The target was translesion DNA synthesis-associated protein ImuA from a Betaproteobacteria bacterium.

Target sequence: MQNKRDLLGLSTQLWWADGWPQSGAQRSIASGFQALDKQLPSGGWPCGALSELLSKQAGIGELRLLVPVLRQLTSQQKTVVLMSPPMLPYGPALACYGIDLQHLVIIKAKHLIDRLWAIEQCLRSNSLACILAWLPHTDLRPAIFRRLQLAAQQFEGPGFIFRPAAVQSQACAAPLRVLLSPGPQQSLGLRILKRRGPLHHDSLEIELPQSTQGLQLRALRLKAPAGEAPNASALQSGGASALAHHGASGQPLATSH

Starting nanobody sequence: QVQLVESGGGLVQAGGSLRLSCAASGRTSSIFVMGWFRQAPGKEREIVGAILNTINLPYYADSVRGRVTISRDYAQNTVYLQMNSLKPEDTAVYYCAAGVNRLFVDFSFPEQYDYWGQGTQVTVSS

The two are predicted to dock like this:
Amino acid sequence: MQNKRDLLGLSTQLWWADGWPQSGAQRSIASGFQALDKQLPSGGWPCGALSELLSKQAGIGELRLLVPVLRQLTSQQKTVVLMSPPMLPYGPALACYGIDLQHLVIIKAKHLIDRLWAIEQCLRSNSLACILAWLPHTDLRPAIFRRLQLAAQQFEGPGFIFRPAAVQSQACAAPLRVLLSPGPQQSLGLRILKRRGPLHHDSLEIELPQSTQGLQLRALRLKAPAGEAPNASALQSGGASALAHHGASGQPLATSH
Amino acid sequence: QVQLVESGGGLVQAGGSLRLSCAASGRTSSIFVMGWFRQAPGKEREIVGAILNTINLPYYADSVRGRVTISRDYAQNTVYLQMNSLKPEDTAVYYCAAGVNRLFVDFSFPEQYDYWGQGTQVTVSS
Repeated sequence: MQNKRDLLGLSTQLWWADGWPQSGAQRSIASGFQALDKQLPSGGWPCGALSELLSKQAGIGELRLLVPVLRQLTSQQKTVVLMSPPMLPYGPALACYGIDLQHLVIIKAKHLIDRLWAIEQCLRSNSLACILAWLPHTDLRPAIFRRLQLAAQQFEGPGFIFRPAAVQSQACAAPLRVLLSPGPQQSLGLRILKRRGPLHHDSLEIELPQSTQGLQLRALRLKAPAGEAPNASALQSGGASALAHHGASGQPLATSH
Repeated sequence: QVQLVESGGGLVQAGGSLRLSCAASGRTSSIFVMGWFRQAPGKEREIVGAILNTINLPYYADSVRGRVTISRDYAQNTVYLQMNSLKPEDTAVYYCAAGVNRLFVDFSFPEQYDYWGQGTQVTVSS
């Protein structure tokens, strides 16, 4: 009766024995942070669903938040897509976290319409384990987000959508929405805005993972690789400090196209 | 290590259709992306479209979007470019390209493709 894909959901099998609907058991992948997993309704990032991650600025450790997931999936030789990140990730830094770059794909889509289409194709793929997609500050029609969430229901793994915090008030079909903020000593603050089940309004702070080279990586973040274009970091004094300036201006500094 | 052979080029009237094929041989398991470029006389080589090996994710240049479809036959290691509503401006030599680099910043950047075919001529008459 059960196929091999259902073996990962032993709790789902027990619920079948009781005759309850399978849709109530959400597949998930552990976040790598016990405190966060306790606040997630499925004990981890939902699979087969979108998670919207909101922040006022890039570079606050949002990619490091997902390092445990990326490390796990790429070490299993599963492919992860980064769709149109605002800054090109520094490969040596990612490798120092144990992410196998051979299974990491970076795609840039010039037009928003093409980017949205590409996200949907990734979510409908049976050969992709995870997608991280960045969307600009723009009003998305609610039907577009519903279409992406429907595609995500067919997806084996988690789908993450990064958006500016300014869109927090927009309707979003994603079942999980989290506001990210910088915390002290390179921690990351999280506040769950929307989840399945009862909502807690408590903020959570997590200490982001470090490698044996974590101190070097913190120092290197002040020097951002050239491919990330100048941002607002102190090391990029004067000029076009790149692109972390996303916001209410109609012109994101980095990769608007 | 990888060899690409284009076929299906030729002469077609404006408004017509043409299907190009690119067969890959050799170490095809290393191929991550396959794409089509074109070069008209006196112009730079430009992207037409590309598709990733691990997911069915096609990319199309703005100048051809809506008129072309790229697809793959994984069993035969072949990529196809279906072109419809052809215009005289589509006249060019069409090249198949393949890349093995999984960190792919821009589909349109020819230097990110490691292997190239010899090209096939497409001529669109008015």

All structures and binding effects described here were computed, and none was measured.

Trial 1 made the binder mutations T54->N and F104->Y, giving a better predicted binder that became the running best. In CDR3, F104 had only grazed target I106, whereas Y104 packed against target L88, I106 and K108. In CDR2, N54 gave up threonine's faint contacts with target S125 and S127. The pose shifted, adding hydrogen bonds from binder Y59 to target D114 and between the backbones of binder L103 and target I106. Neither mutation could be credited alone.

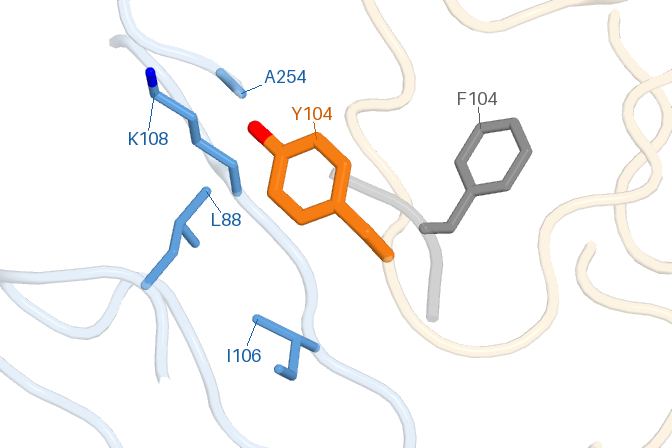
F104->Y beside target L88, I106 and K108, with the old side chain gray, the new one orange and target residues blue. These views use one predicted model apiece and draw its polar contacts as dashes; the text goes by what most predictions agree on, which may be fewer bonds.

Trial 2, N54->Y with D106->R, produced a poorer predicted binder and was dropped. In a shifted pose, Y54 gained a backbone hydrogen bond to target S127, but R106 scarcely reached target K108, against which D106 had rested. Replacing a negative charge with a positive one beside a lysine may have outweighed the new bond.

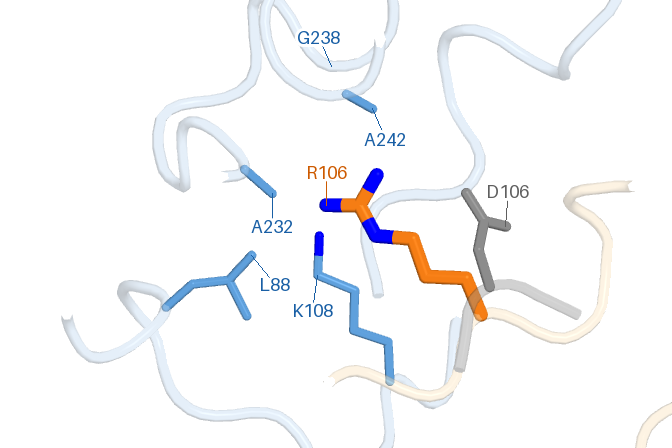
D106->R near target L88 and K108, with the old binder laid onto the new pose.

In trial 3, V33->T made a better predicted binder and was kept. Neither side chain at this CDR1 position touched the target consistently, so the contacts did not explain the gain.

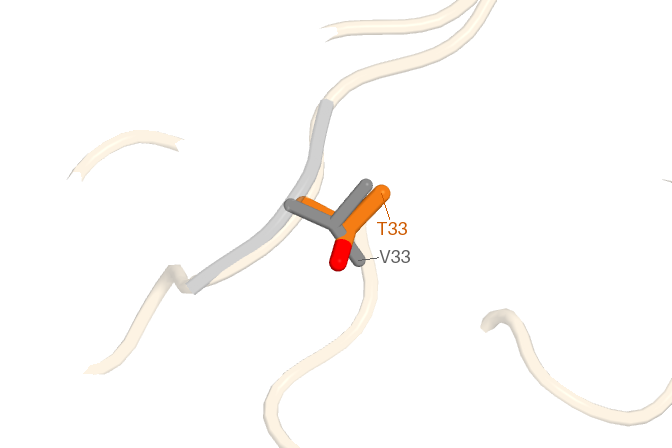
V33->T, with no target residue close enough to be drawn.

Trial 4 applied the reversions N54->T and Y104->F, and the result, a far poorer predicted binder, was discarded. In the running best, Y104 hydrogen-bonded to the backbone of target loop residues P89 and G91. F104 still packed against target L88 and I106 but lacked the hydroxyl for those bonds, a plausible cause of the decline. CDR2 also rearranged: T54 gained a backbone hydrogen bond to target S127, while binder I55 left target T79 and S127.

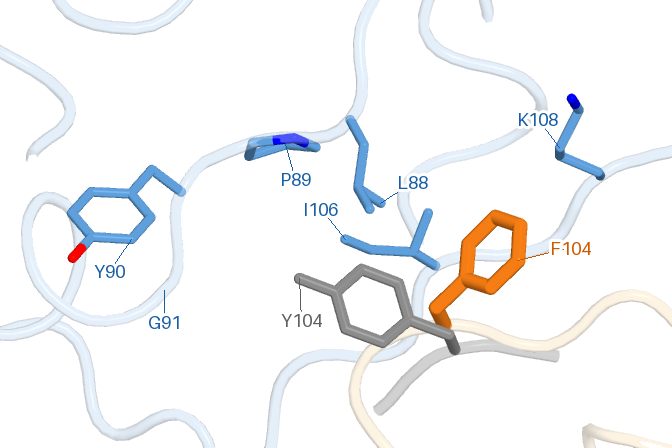
Y104->F among target L88, P89, G91, I106 and K108.

Trial 5 paired I55->M with V105->M and yielded a much poorer predicted binder, leaving the running best unchanged. Binder I55 had nestled against target T79, S127 and L128, and binder V105 had paired its backbone with target strand residues I106 and K108. The variant could not be placed reliably. Long, flexible methionines may have fitted these sites less well than compact, beta-branched residues.

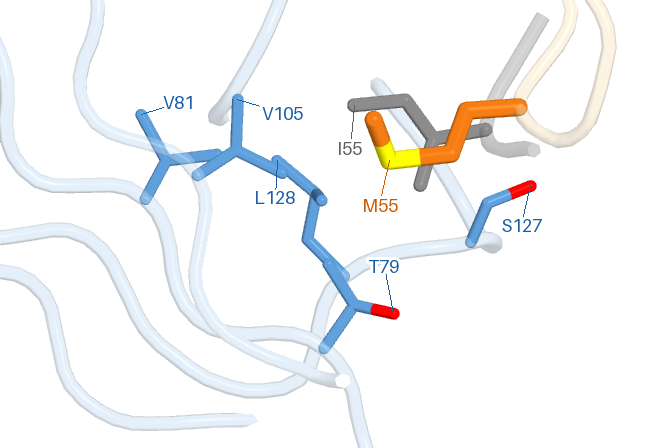
I55->M near target T79, S127 and L128, with the variant laid onto the earlier pose.

With N54->F and F107->T, trial 6 gave a poorer predicted binder that was not kept. F54 found packing against target V81, V105 and S127, plus a backbone hydrogen bond to S127. However, the pose moved, binder I55 lost its hold on target T79, S127 and L128, and T107 lost the contact that F107 had made with target I107. The new packing apparently did not repay these losses.

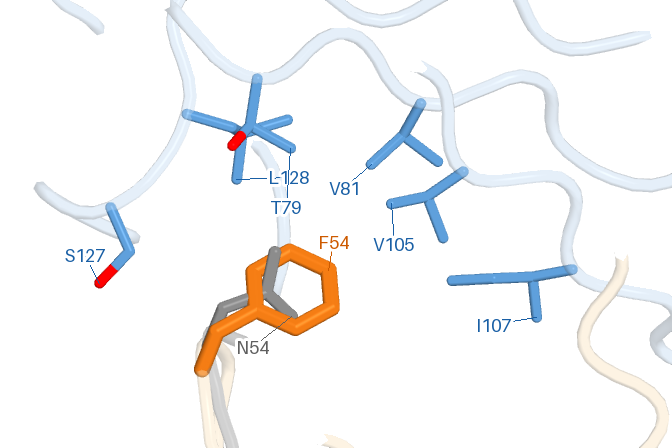
N54->F near target V81, V105 and S127, with the old binder laid onto the new pose.

Trial 7 introduced I55->T and P110->E, and this better predicted binder became the running best. T55 preserved the packing against target T79, S127 and L128 and added a backbone hydrogen bond to S127. Threonine is beta-branched like isoleucine but smaller and polar, which may have suited this partly polar patch. Binder R65 also gained packing against target D114. Position 110 made no lasting contact before or after, though an indirect contribution remained possible.

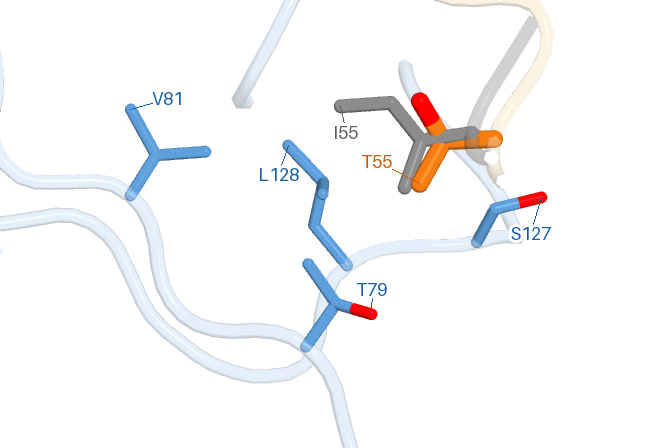
I55->T beside target T79, S127 and L128.

In trial 8, V105->L alone made a far poorer predicted binder and was rejected. The leucine retained the backbone hydrogen bonds with target I106 and K108 but lost valine's packing against target V105. Nearby, binder L103 lost its backbone bond with target I106. Valine favors an extended backbone, so it probably supported the strand pairing as well as fitting the surface.

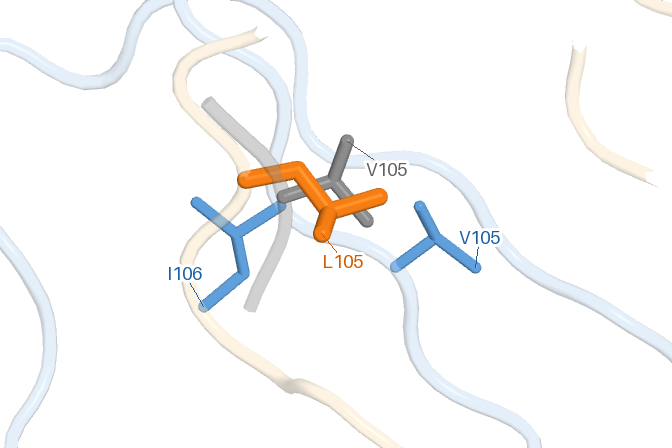
Binder V105->L near target V105 and I106, with the old binder laid onto the new pose.

Trial 9 combined N53->L and F109->N into a better predicted binder, and both were carried forward. Neither position engaged the target steadily in either design, leaving the improvement unexplained by contacts.

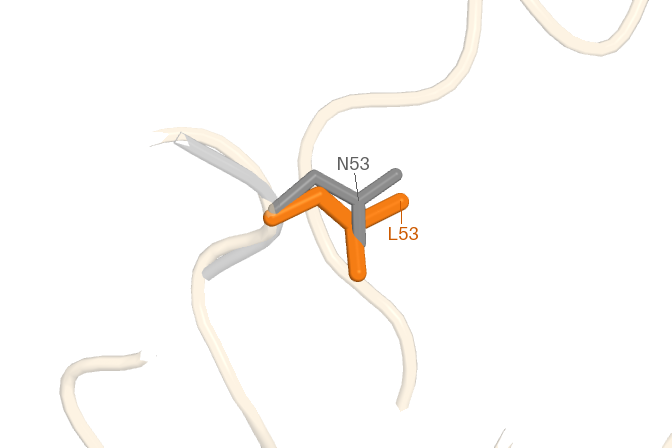
N53->L, with no target residue within drawing distance.

Trial 10 tested L57->V and P58->D; the variant was a poorer predicted binder and was set aside. L57 had lain against target helix residues Q121 and C122, while the shorter V57 touched C122 and L128. D58, like the proline, only brushed target W117 and Q121. Binder Y59 gained a hydrogen bond to target D114, but packing was lost between binder T55 and target S127 and between binder R65 and target D114. Reduced contact along the helix may have contributed.

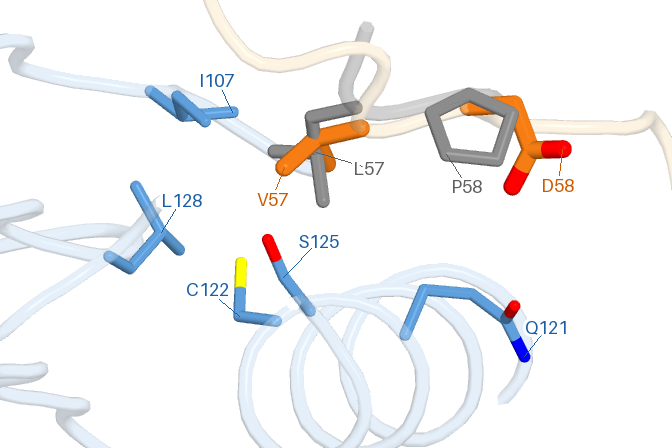
L57->V and P58->D near target Q121, C122 and L128.

T55->W and Y59->N, in trial 11, led to a much poorer predicted binder, so the running best stood. W55 reached target V105 but lost the backbone hydrogen bond to target S127, and N59 only skimmed target D114, where Y59 had packed. The pose shifted, bringing binder D62 near the like-charged D114 and breaking the bond from binder Y104 to target G91. Added bulk at 55, lost packing at 59, or both could have displaced the binder.

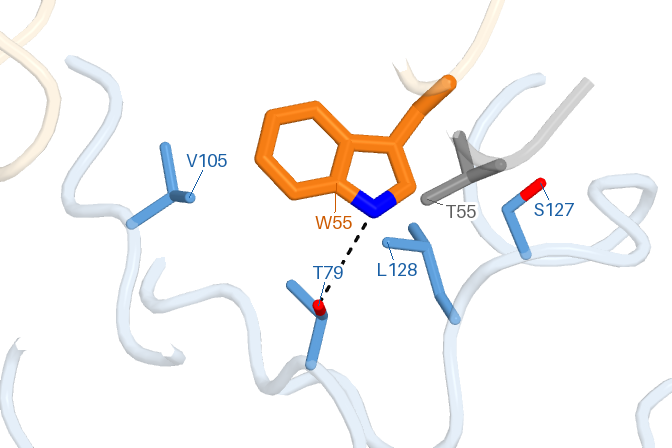
T55->W among target T79, V105, S127 and L128.

Trial 12 made P58->G and F107->R, giving a far poorer predicted binder that was dropped. No dependable pose emerged. F107 had covered target I107, a hydrophobic partner probably ill suited to a charged arginine. P58 had made little contact, but glycine might have loosened CDR2.

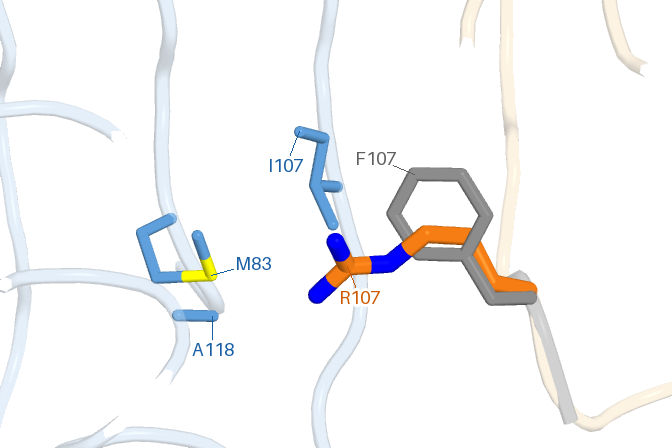
F107->R near target M83, I107 and A118, with the variant laid onto the earlier pose.

In trial 13, L52->E with Y104->W produced a much poorer predicted binder, and neither was kept. Its placement was uncertain, so only the old contacts offered clues. L52 had sat at the edge of target V105 and I107, a nonpolar setting likely to disfavor glutamate. Tryptophan was bulkier than Y104 and lacked its hydroxyl for bonding to the target backbone at P89 and G91.

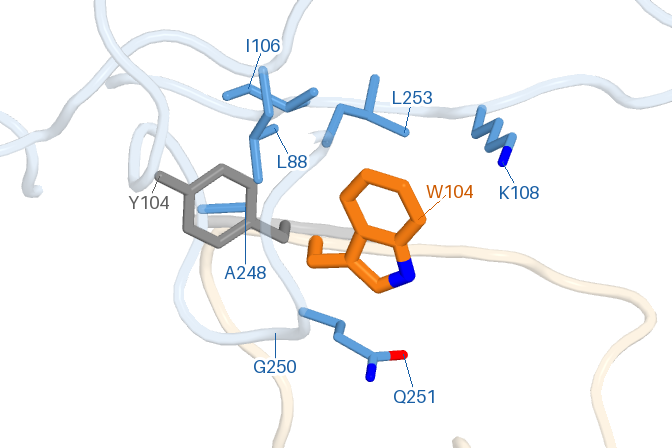
Y104->W near target L88, I106 and K108.

Trial 14 coupled L57->V with Y59->H, and the poorer predicted binder that resulted was not adopted. H59 still packed against target D114, but V57 lost target Q121 while keeping C122. Binder T55 lost its bond to target S127 and binder R65 its packing against D114, although binder P58 settled against target W117 and Q121. Both V57 variants had fared worse, suggesting that leucine's reach mattered, but neither isolated it.

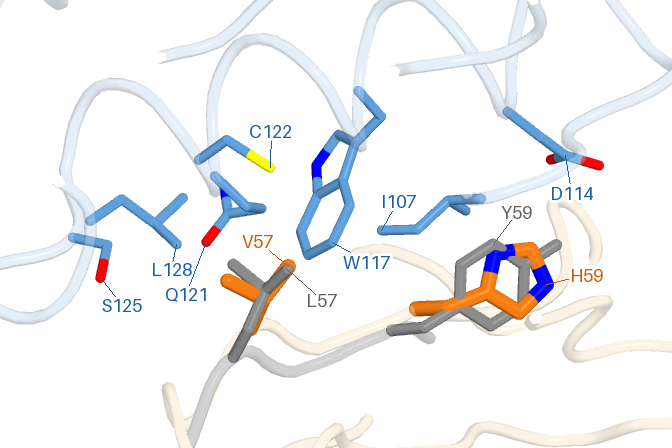
L57->V and Y59->H near target D114, W117, Q121 and C122.

For trial 15, L52->F and Y104->R gave a far poorer predicted binder, and the running best was retained. The model offered no reliable pose. Arginine probably could not reproduce tyrosine's combination of ring packing against target L88 and I106 and hydrogen bonding to the adjacent loop. The larger F52 might also have crowded target V105 and I107.

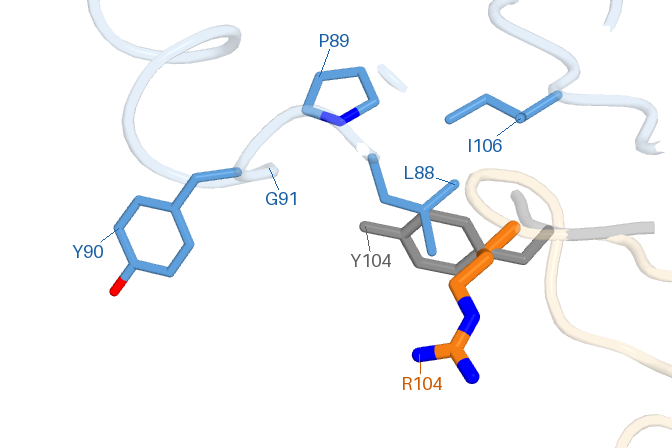
Y104->R beside target L88, P89, G91 and I106.

In trial 16, L57->H alone made a far poorer predicted binder and was discarded. L57 had packed against target Q121 and C122, whereas the variant had no trustworthy placement. A rigid, polar ring was presumably a poor substitute for leucine's aliphatic shape against this helix.

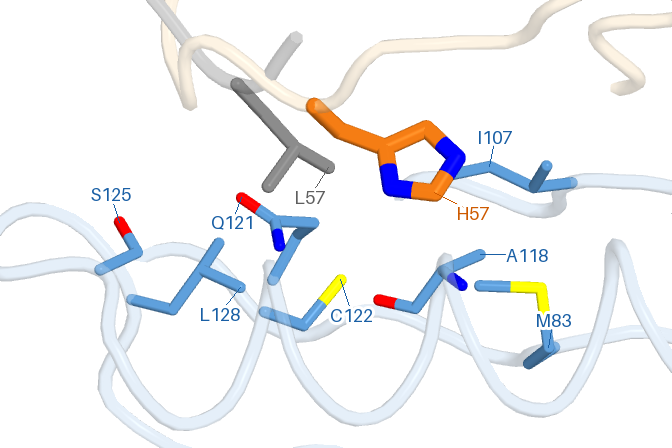
L57->H near target A118, Q121 and C122, with the variant laid onto the earlier pose.

The overall best came from trial 9 and carried V33->T, N53->L, T54->N, I55->T, F104->Y, F109->N and P110->E. It was a far better predicted binder than the start, with a confidently modelled interface.

Final sequence: QVQLVESGGGLVQAGGSLRLSCAASGRTSSIFTMGWFRQAPGKEREIVGAILLNTNLPYYADSVRGRVTISRDYAQNTVYLQMNSLKPEDTAVYYCAAGVNRLYVDFSNEEQYDYWGQGTQVTVSS

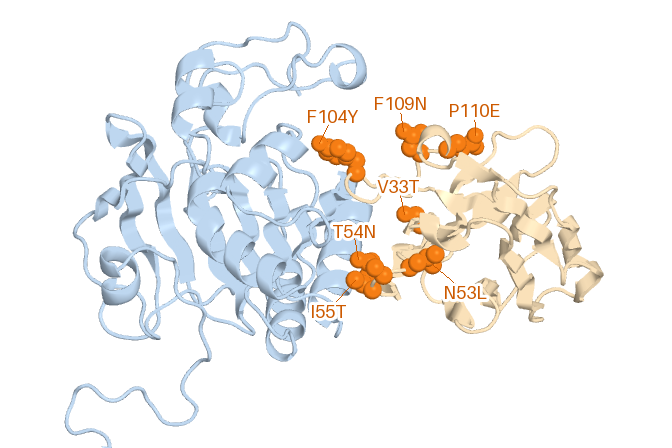
The final complex, with the target pale blue, the binder pale orange and side chains differing from the start as orange spheres.

The predictions favored a CDR3 that paired with the target strand at I106 and K108 through the backbones of binder L103 and V105, with valine preferred over leucine at 105. Around that pairing, they favored tyrosine at 104 to pack and bond to the target loop, an acidic residue at 106 beside target K108, and a hydrophobic ring at 107 against target I107. In CDR2, they favored a small threonine at 55 by target S127 and leucine at 57 against target Q121 and C122, while binder Y59, Y60 and R65 covered target D114 and W117, with R65 forming a salt bridge to D114. They disfavored histidine at 57 and, on evidence from paired mutations only, long or bulky residues at 55, aromatics at 54, replacements for Y104, and arginine at 106 or 107.